The surface this binder covers is a patch of strands and adjoining loops on an SH3 domain-containing protein from Mesorhizobium, with charged side chains set among aromatic and aliphatic ones. The binder is an 83-residue minibinder. Every structure here is modeled, and every outcome is a prediction drawn from a modeled interface, not a measurement.

Target sequence: MATMSSFNSTPRLLVLATVACGLLAPAAAQERMVVRADDAKRRTCPSEQCGIVGRFFSGESVPVFERADGWSRVSLYYTAGCHDGRSSFVEVGHDECTKANGIVQGEFAEWVKSAFLAAEAGS

Starting binder sequence: QRSRVRRELEEIARESPHLLRYLRRSFVPSDDKETNRRRLLKVLRRMRKFFGIEEDDPEARDYRRLKRLVEEELEDLVEYLKR

The two are predicted to dock like this:
């Protein structure tokens, strides 16, 4: 049974110290939005020209990490599964492991048109 | 038969819900049957790598069942995944 240090602690002793310093008060929750369209495409970069790695369905809750001119990034960066210069994660369209396709150092994040996202109910 | 495929998919959804969710969200449907076969097989390869599915993992059985459905019951599987 592995113990994280613990916690990774909690991570860190910061948990213990932050009781006193109020750092917890400024922490913002991760912004989340709801997809309002079936079949909204998940793309490798913020453009209609970027490869498609999948889709969303109406009602899915997604995190929003950043925005670029009408697109929202809805994932952390992860491996594109590049082999011979092509991503194994791209399902449709451009699969080149290039910066133009949003793949940098073998990684990308997922983007969706911001127009397909709406605020969560009860937020 | 469609009811058998649906029951099998419901069983997979209970046992390995993350596999079926991944498959549904990664698959981009087409009107062309052979395009759908290729796309689903590609998604399954991604799935195996993404979840690190090893041959003796509990999920490996459900992964193999999904692969068999692509190979043998493609159109019923595609219909299920569209919604």
């Amino acid at each position: 049974m592995a113990t994280m240090s613990s916690f990774n602690s909690t991570p860190r002793l910061l948990v213990l110290a932050t009781v006193a310093c109020g750092l917890l008060a400024p922490a913002a929750a991760q912004e989340r939005m709801v997809v309002r369209a079936d079949d909204a495409k998940r793309r490798t970069c913020p453009s209609e020209q970027c490869g498609i790695v999948g889709r969303f369905f109406s009602g899915e809750s997604v995190p929003v990490f950043e925005r670029a001119d009408g697109w929202s990034r809805v994932s952390l960066y992860y491996t594109a599964g590049c082999h011979d210069g092509r991503s194994s994660f791209v399902e449709v369209g451009h699969d080149e492991c290039t910066k133009a396709n949003g793949i940098v150092q073998g990684e990308f994040a997922e983007w969706v048109k911001s127009a397909f996202l709406a605020a969560e109910a009860g937020s | 038969q469609r009811s058998r495929v649906r029951r099998e998919l419901e069983e997979i959804a209970r046992e390995s819900p993350h596999l079926l969710r991944y498959l549904r969200r990664s698959f981009v449907p087409s009107d062309d049957k052979e395009t759908n076969r290729r796309r689903l097989l590609k998604v399954l390869r991604r799935m195996r790598k993404f979840f690190g599915i090893e041959e003796d993992d509990p999920e490996a059985r459900d992964y193999r069942r999904l692969k068999r459905l692509v190979e043998e019951e493609l159109e019923d599987l595609v219909e299920y995944l569209k919604r």

At the start, the end of the binder's helix 2 and the following loop lie along the target's G54 to F57. Helix 3 faces the target's S88 to V92, and helix 5 reaches the target's R55. Each mutant is made from the best design so far, the incumbent, and compared with it.

Were the binder to take on R to K at position 39 and V to I at position 43, its predicted binding would be about unchanged. Both sit in helix 3. R39 rests against the target's V92, whereas K39 lies against the target's E91 and hydrogen bonds to its backbone. I43 meets that glutamate more fully than valine does, and the binder's K42 gains a salt bridge to it. The added contacts bring no net benefit, and the starting design stays.

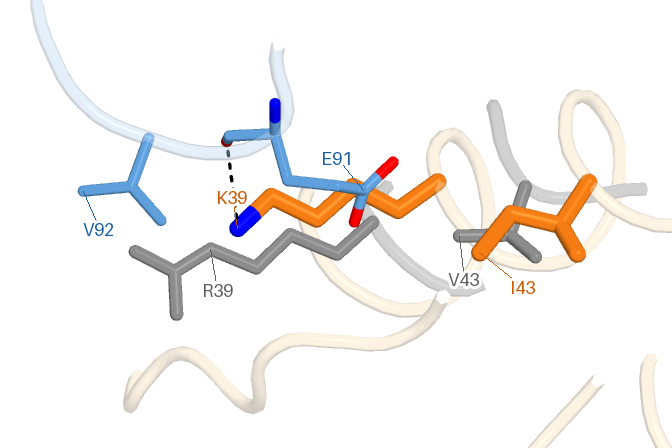
R to K at 39 and V to I at 43 near the target's E91 and V92, with old side chains gray, new ones orange and target residues blue. Dashes in these pictures mark polar contacts in a single prediction; the text goes by what most predictions agree on, which may be fewer bonds.

After R to S at position 24, the binder is predicted to hold the target more loosely than the incumbent does. Both residues touch the target's F57 from helix 2. Arginine's long side chain may cover the ring better, but the contacts alone do not explain the loss.

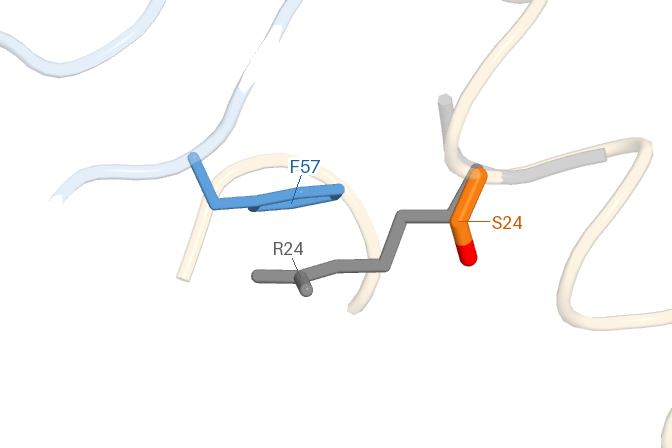
R to S at 24 beside the target's F57.

The swaps are S to A at position 26 and V to Y at position 28, and the predicted hold is far looser. S26, in helix 2, only grazes the target, while the loop residue V28 sits against the target's G54, E91 and V92. The mutant has no reliable placement. Tyrosine may be too bulky there, though neither swap is isolated.

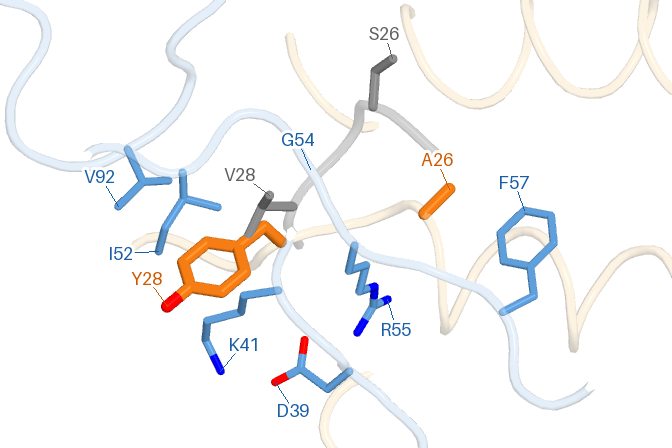
V to Y at 28 and S to A at 26, with the target's I52, G54, R55 and V92 among the residues drawn.

Think of F to L at position 27 with R to M at position 39 as a predicted downgrade. In the incumbent, the backbone of loop residue F27 hydrogen bonds to the target's R55, and R39 leans on the target's V92. The mutant loses a ring and a charge together and cannot be placed with confidence, so the cause stays open.

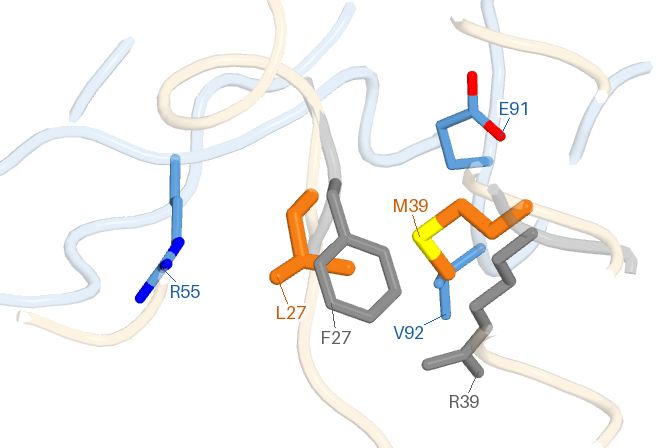
R to M at 39 and F to L at 27 near the target's R55, E91 and V92.

Were the binder to take on R to F at position 25, the expected result would be weaker binding. From helix 2, R25 makes backbone hydrogen bonds with the target's R42 and R55, touches its F56 and forms a salt bridge with its E60. Phenylalanine keeps the backbone bonds and lies against the target's F56, F57 and E60. The lost salt bridge probably outweighs any relief from removing a positive charge near the target's R42.

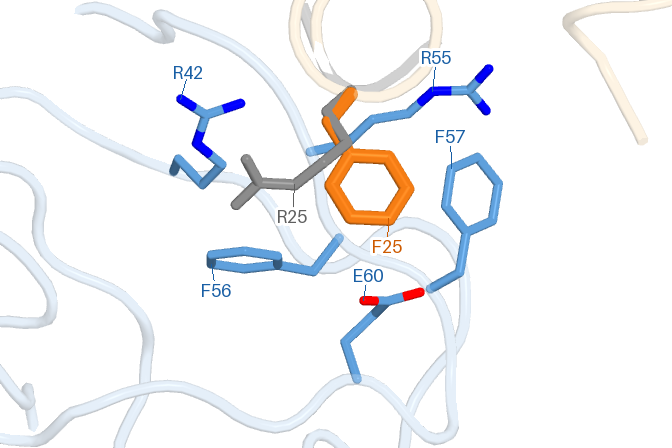
R to F at 25 among the target's R42, R55, F56, F57 and E60.

After R to W at position 25, the modeled hold is again looser than the incumbent's. Tryptophan keeps the backbone bonds and hydrogen bonds to the target's E60, but gives up the target's F56. Both aromatic swaps suggest that a neutral contact with this glutamate cannot replace a charge pair.

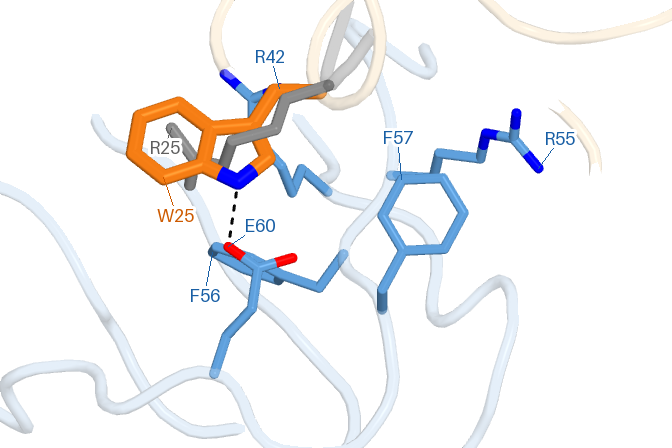
R to W at 25 among the target's R42, R55, F56, F57 and E60.

With K to L at position 42, the predicted effect is a far looser hold. The binder's K42, in helix 3, rests on the target's S88 and hydrogen bonds to the backbone of its V90. Leucine's side chain cannot donate such a bond, which may be why no dependable binding arrangement emerges.

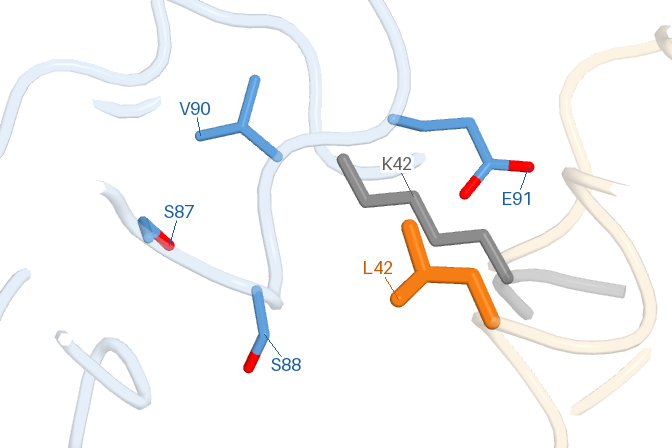
K to L at 42 near the target's S87, S88, V90 and E91.

Think of F to L at position 50 as a predicted upgrade. Neither residue keeps steady contact with the target, so the contacts do not explain the gain. A smaller side chain might let helix 3 settle differently. This mutant becomes the incumbent, and L50 carries forward.

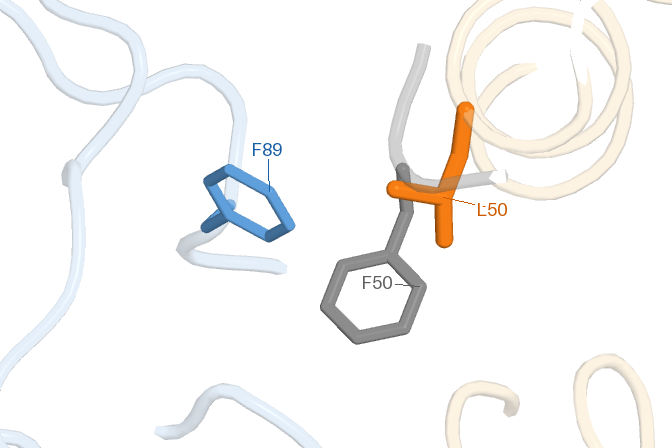
F to L at 50, shown with the target's F89.

Were the binder to take on S to L at position 26 and V to T at position 28, it would suffer a large predicted loss of binding. Leucine replaces a serine that hardly reaches the target, and threonine puts a hydroxyl where valine meets the target's G54 and V92. The mutant's position on the target is uncertain, and either swap could be responsible.

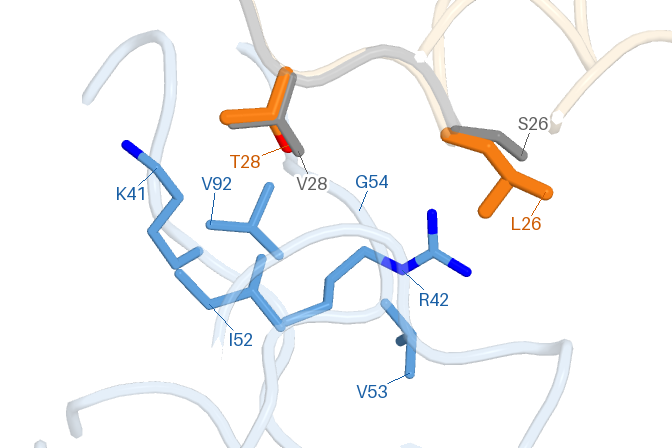
V to T at 28 and S to L at 26, laid onto the earlier design's pose near the target's R42, V53, G54 and V92.

After P to D at position 29 and L to R at position 81, the binder is expected to hold far more loosely than the incumbent. Both original residues engage the target's R55, the loop's P29 by lying against it and helix 5's L81 through a backbone hydrogen bond. No trustworthy complex results. A less rigid loop or a positive charge near that arginine could each be the cause.

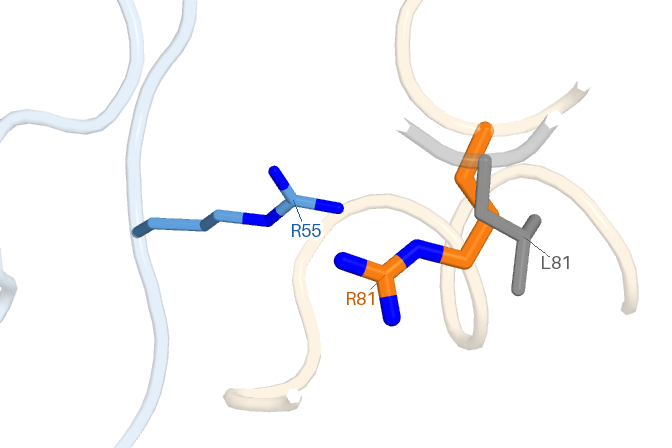
L to R at 81, laid onto the earlier design's pose beside the target's R55.

The swap is K to N at position 42, and the computed hold is looser. The hydrogen bond to the backbone of the target's V90 disappears, and asparagine only brushes the target's E91. Polarity alone seems insufficient without lysine's reach or charge.

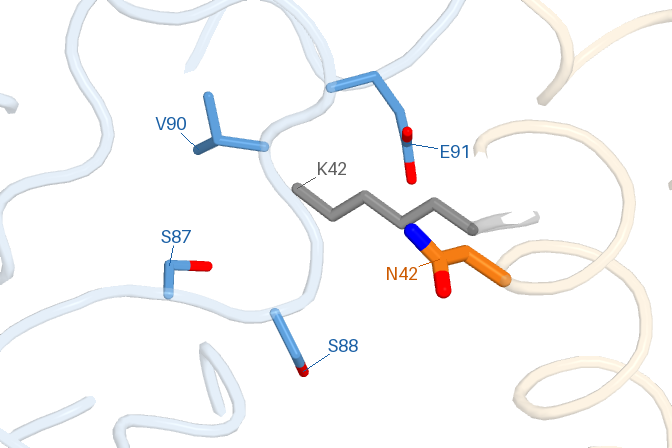
K to N at 42 near the target's S87, S88, V90 and E91.

Think of V to L at position 28 as a downgrade in predicted binding. Leucine keeps valine's contacts with the target's G54 and V92 and extends to its K41, I52, R55 and E91. The binder's R46 also gains a hydrogen bond to the backbone of the target's F89. Broader contact is not necessarily a better fit, and these contacts leave the loss unexplained.

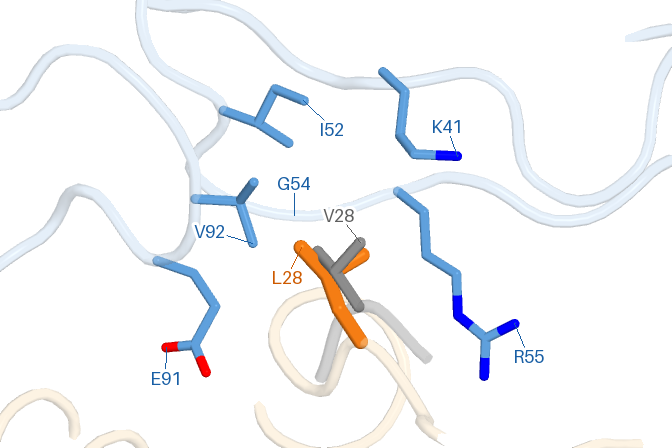
V to L at 28 among the target's K41, I52, G54, R55, E91 and V92.

Were the binder to take on R to F at position 24 and K to R at position 42, modeled binding would weaken. F24 keeps the backbone bond to the target's R55 and adds contact with its F57. The new arginine trades lysine's bond to the target's V90 for a backbone bond and salt bridge with the target's E91. The binder's R25 also shifts from the target's F56 to the target's R42. The blame cannot be divided, although every mutant lacking lysine at binder position 42 has fared worse.

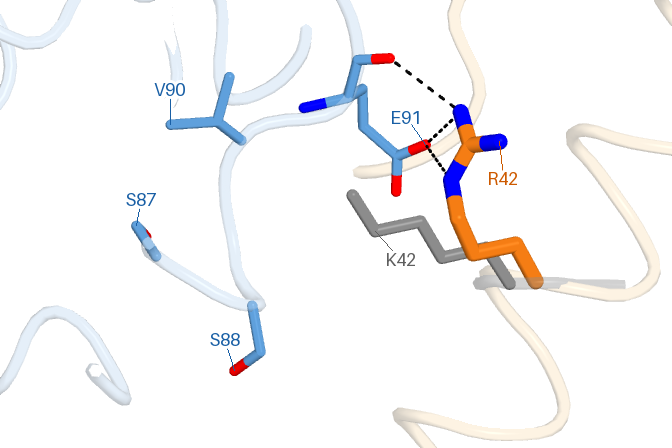
K to R at 42 near the target's S87, S88, V90 and E91.

After L to S at position 81, the predicted grip is looser than the incumbent's. Serine keeps the backbone hydrogen bond to the target's R55, so the contacts offer no explanation.

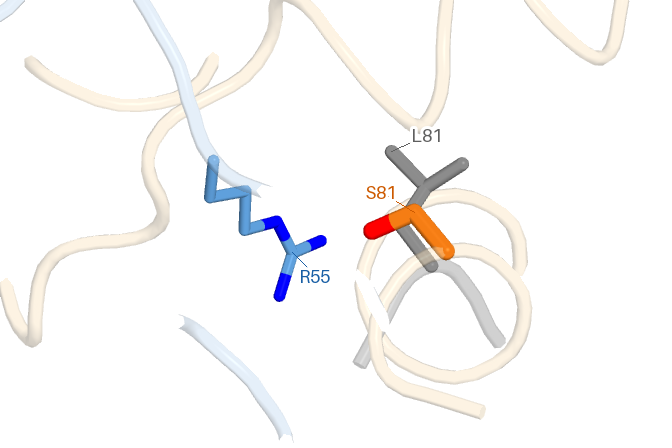
L to S at 81 beside the target's R55.

With R to Y at position 39, the expected hold is far looser. The incumbent's R39 only skims the target's E91 and V92, yet the mutant has no reliable placement. Since the mutant with lysine here is neutral and the one with methionine loses, a flexible positive side chain near that glutamate may matter more than its light contact suggests.

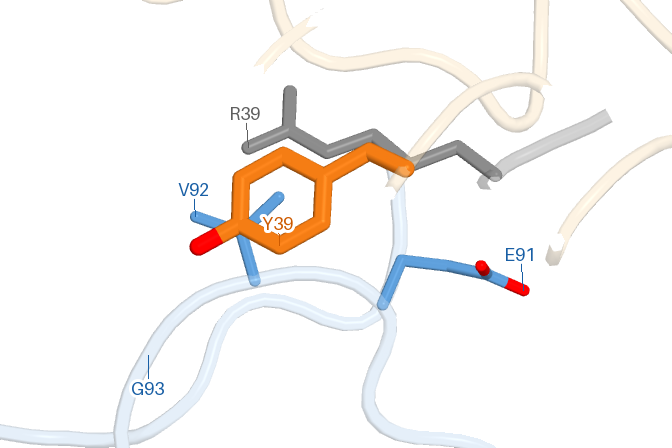
R to Y at 39 near the target's E91, V92 and G93.

Think of S to Y at position 26 as an upgrade to predicted binding. Where serine hardly meets the target, tyrosine lies against its R42 and E110 and hydrogen bonds to that glutamate. A ring tipped with a hydroxyl plausibly suits this pair of opposite charges. The binder's R39 gains a salt bridge with the target's E91, and its V28 shifts from the target's V92 to E91. The binder's R25 loses the target's F56 and exchanges its backbone bond to the target's R42 for packing contact. The new incumbent carries Y26 and L50.

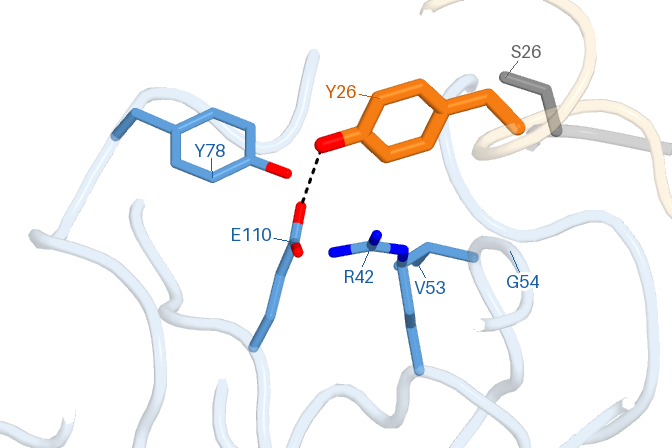
S to Y at 26 among the target's R42, V53, G54, Y78 and E110.

Were the binder to take on V to L at position 28 and L to S at position 81, the result would be a predicted improvement. L28 keeps contact with the target's G54, leaves its E91 and reaches its I52 and R55, while S81 retains the backbone bond to that arginine. The binder's R24 gains a backbone bond to the target's R55, and its R38 a salt bridge with the target's E91. Each swap loses alone on the earlier incumbent, so the gain may depend on Y26, on their pairing, or both. Both carry forward.

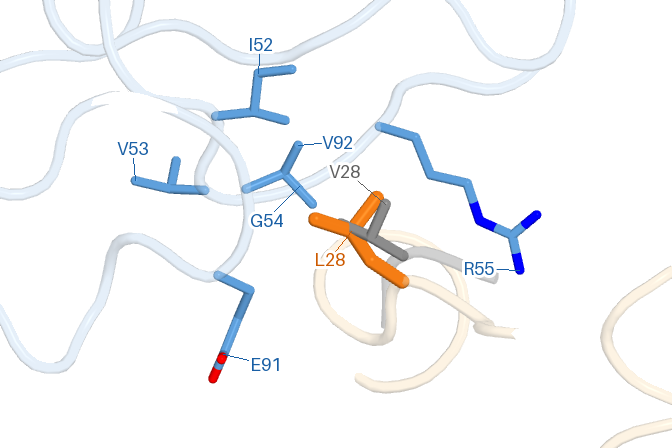
V to L at 28 among the target's I52, V53, G54, R55, E91 and V92.

This mutant is the best overall, carrying Y26, L28, L50 and S81. Its modeled interface is confident, and it is predicted to bind far better than the starting design.

Final binder sequence: QRSRVRRELEEIARESPHLLRYLRRYFLPSDDKETNRRRLLKVLRRMRKLFGIEEDDPEARDYRRLKRLVEEELEDLVEYSKR

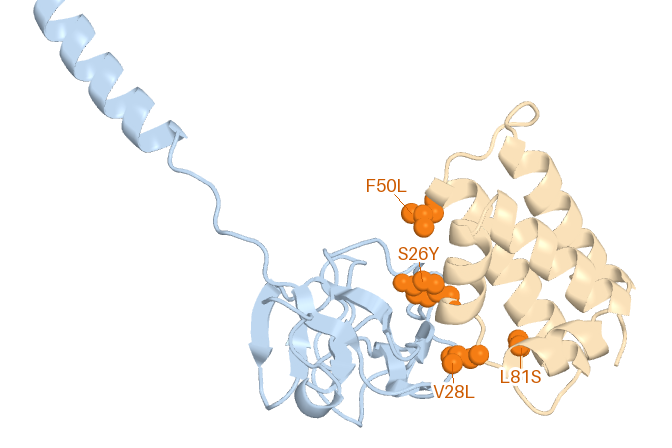
The whole final complex, with the target pale blue, the binder pale orange and side chains that differ from the start as orange spheres.

The predictions favor a binder that gathers backbone hydrogen bonds around the target's R55, here from positions 24, 25, 27 and 81, with P29 resting alongside. They favor arginine at binder position 24 against the target's F57, arginine at 25 for the target's E60, and tyrosine at 26 against the target's R42 and E110. Binder position 28 suits an aliphatic side chain over the target's G54, with leucine favored only in the company of Y26 and S81. Leucine is preferred to phenylalanine at 50, for reasons the contacts do not reveal.

On helix 3, the predictions favor long positive side chains: R38, R39 and K42 around the target's E91, and R46 by the target's S88 and F89. They disfavor serine at binder position 24, aromatics at 25, tyrosine at 39, and leucine or asparagine at 42. Added contacts alone are a poor guide, and a swap that loses in one design can be part of a predicted gain in another.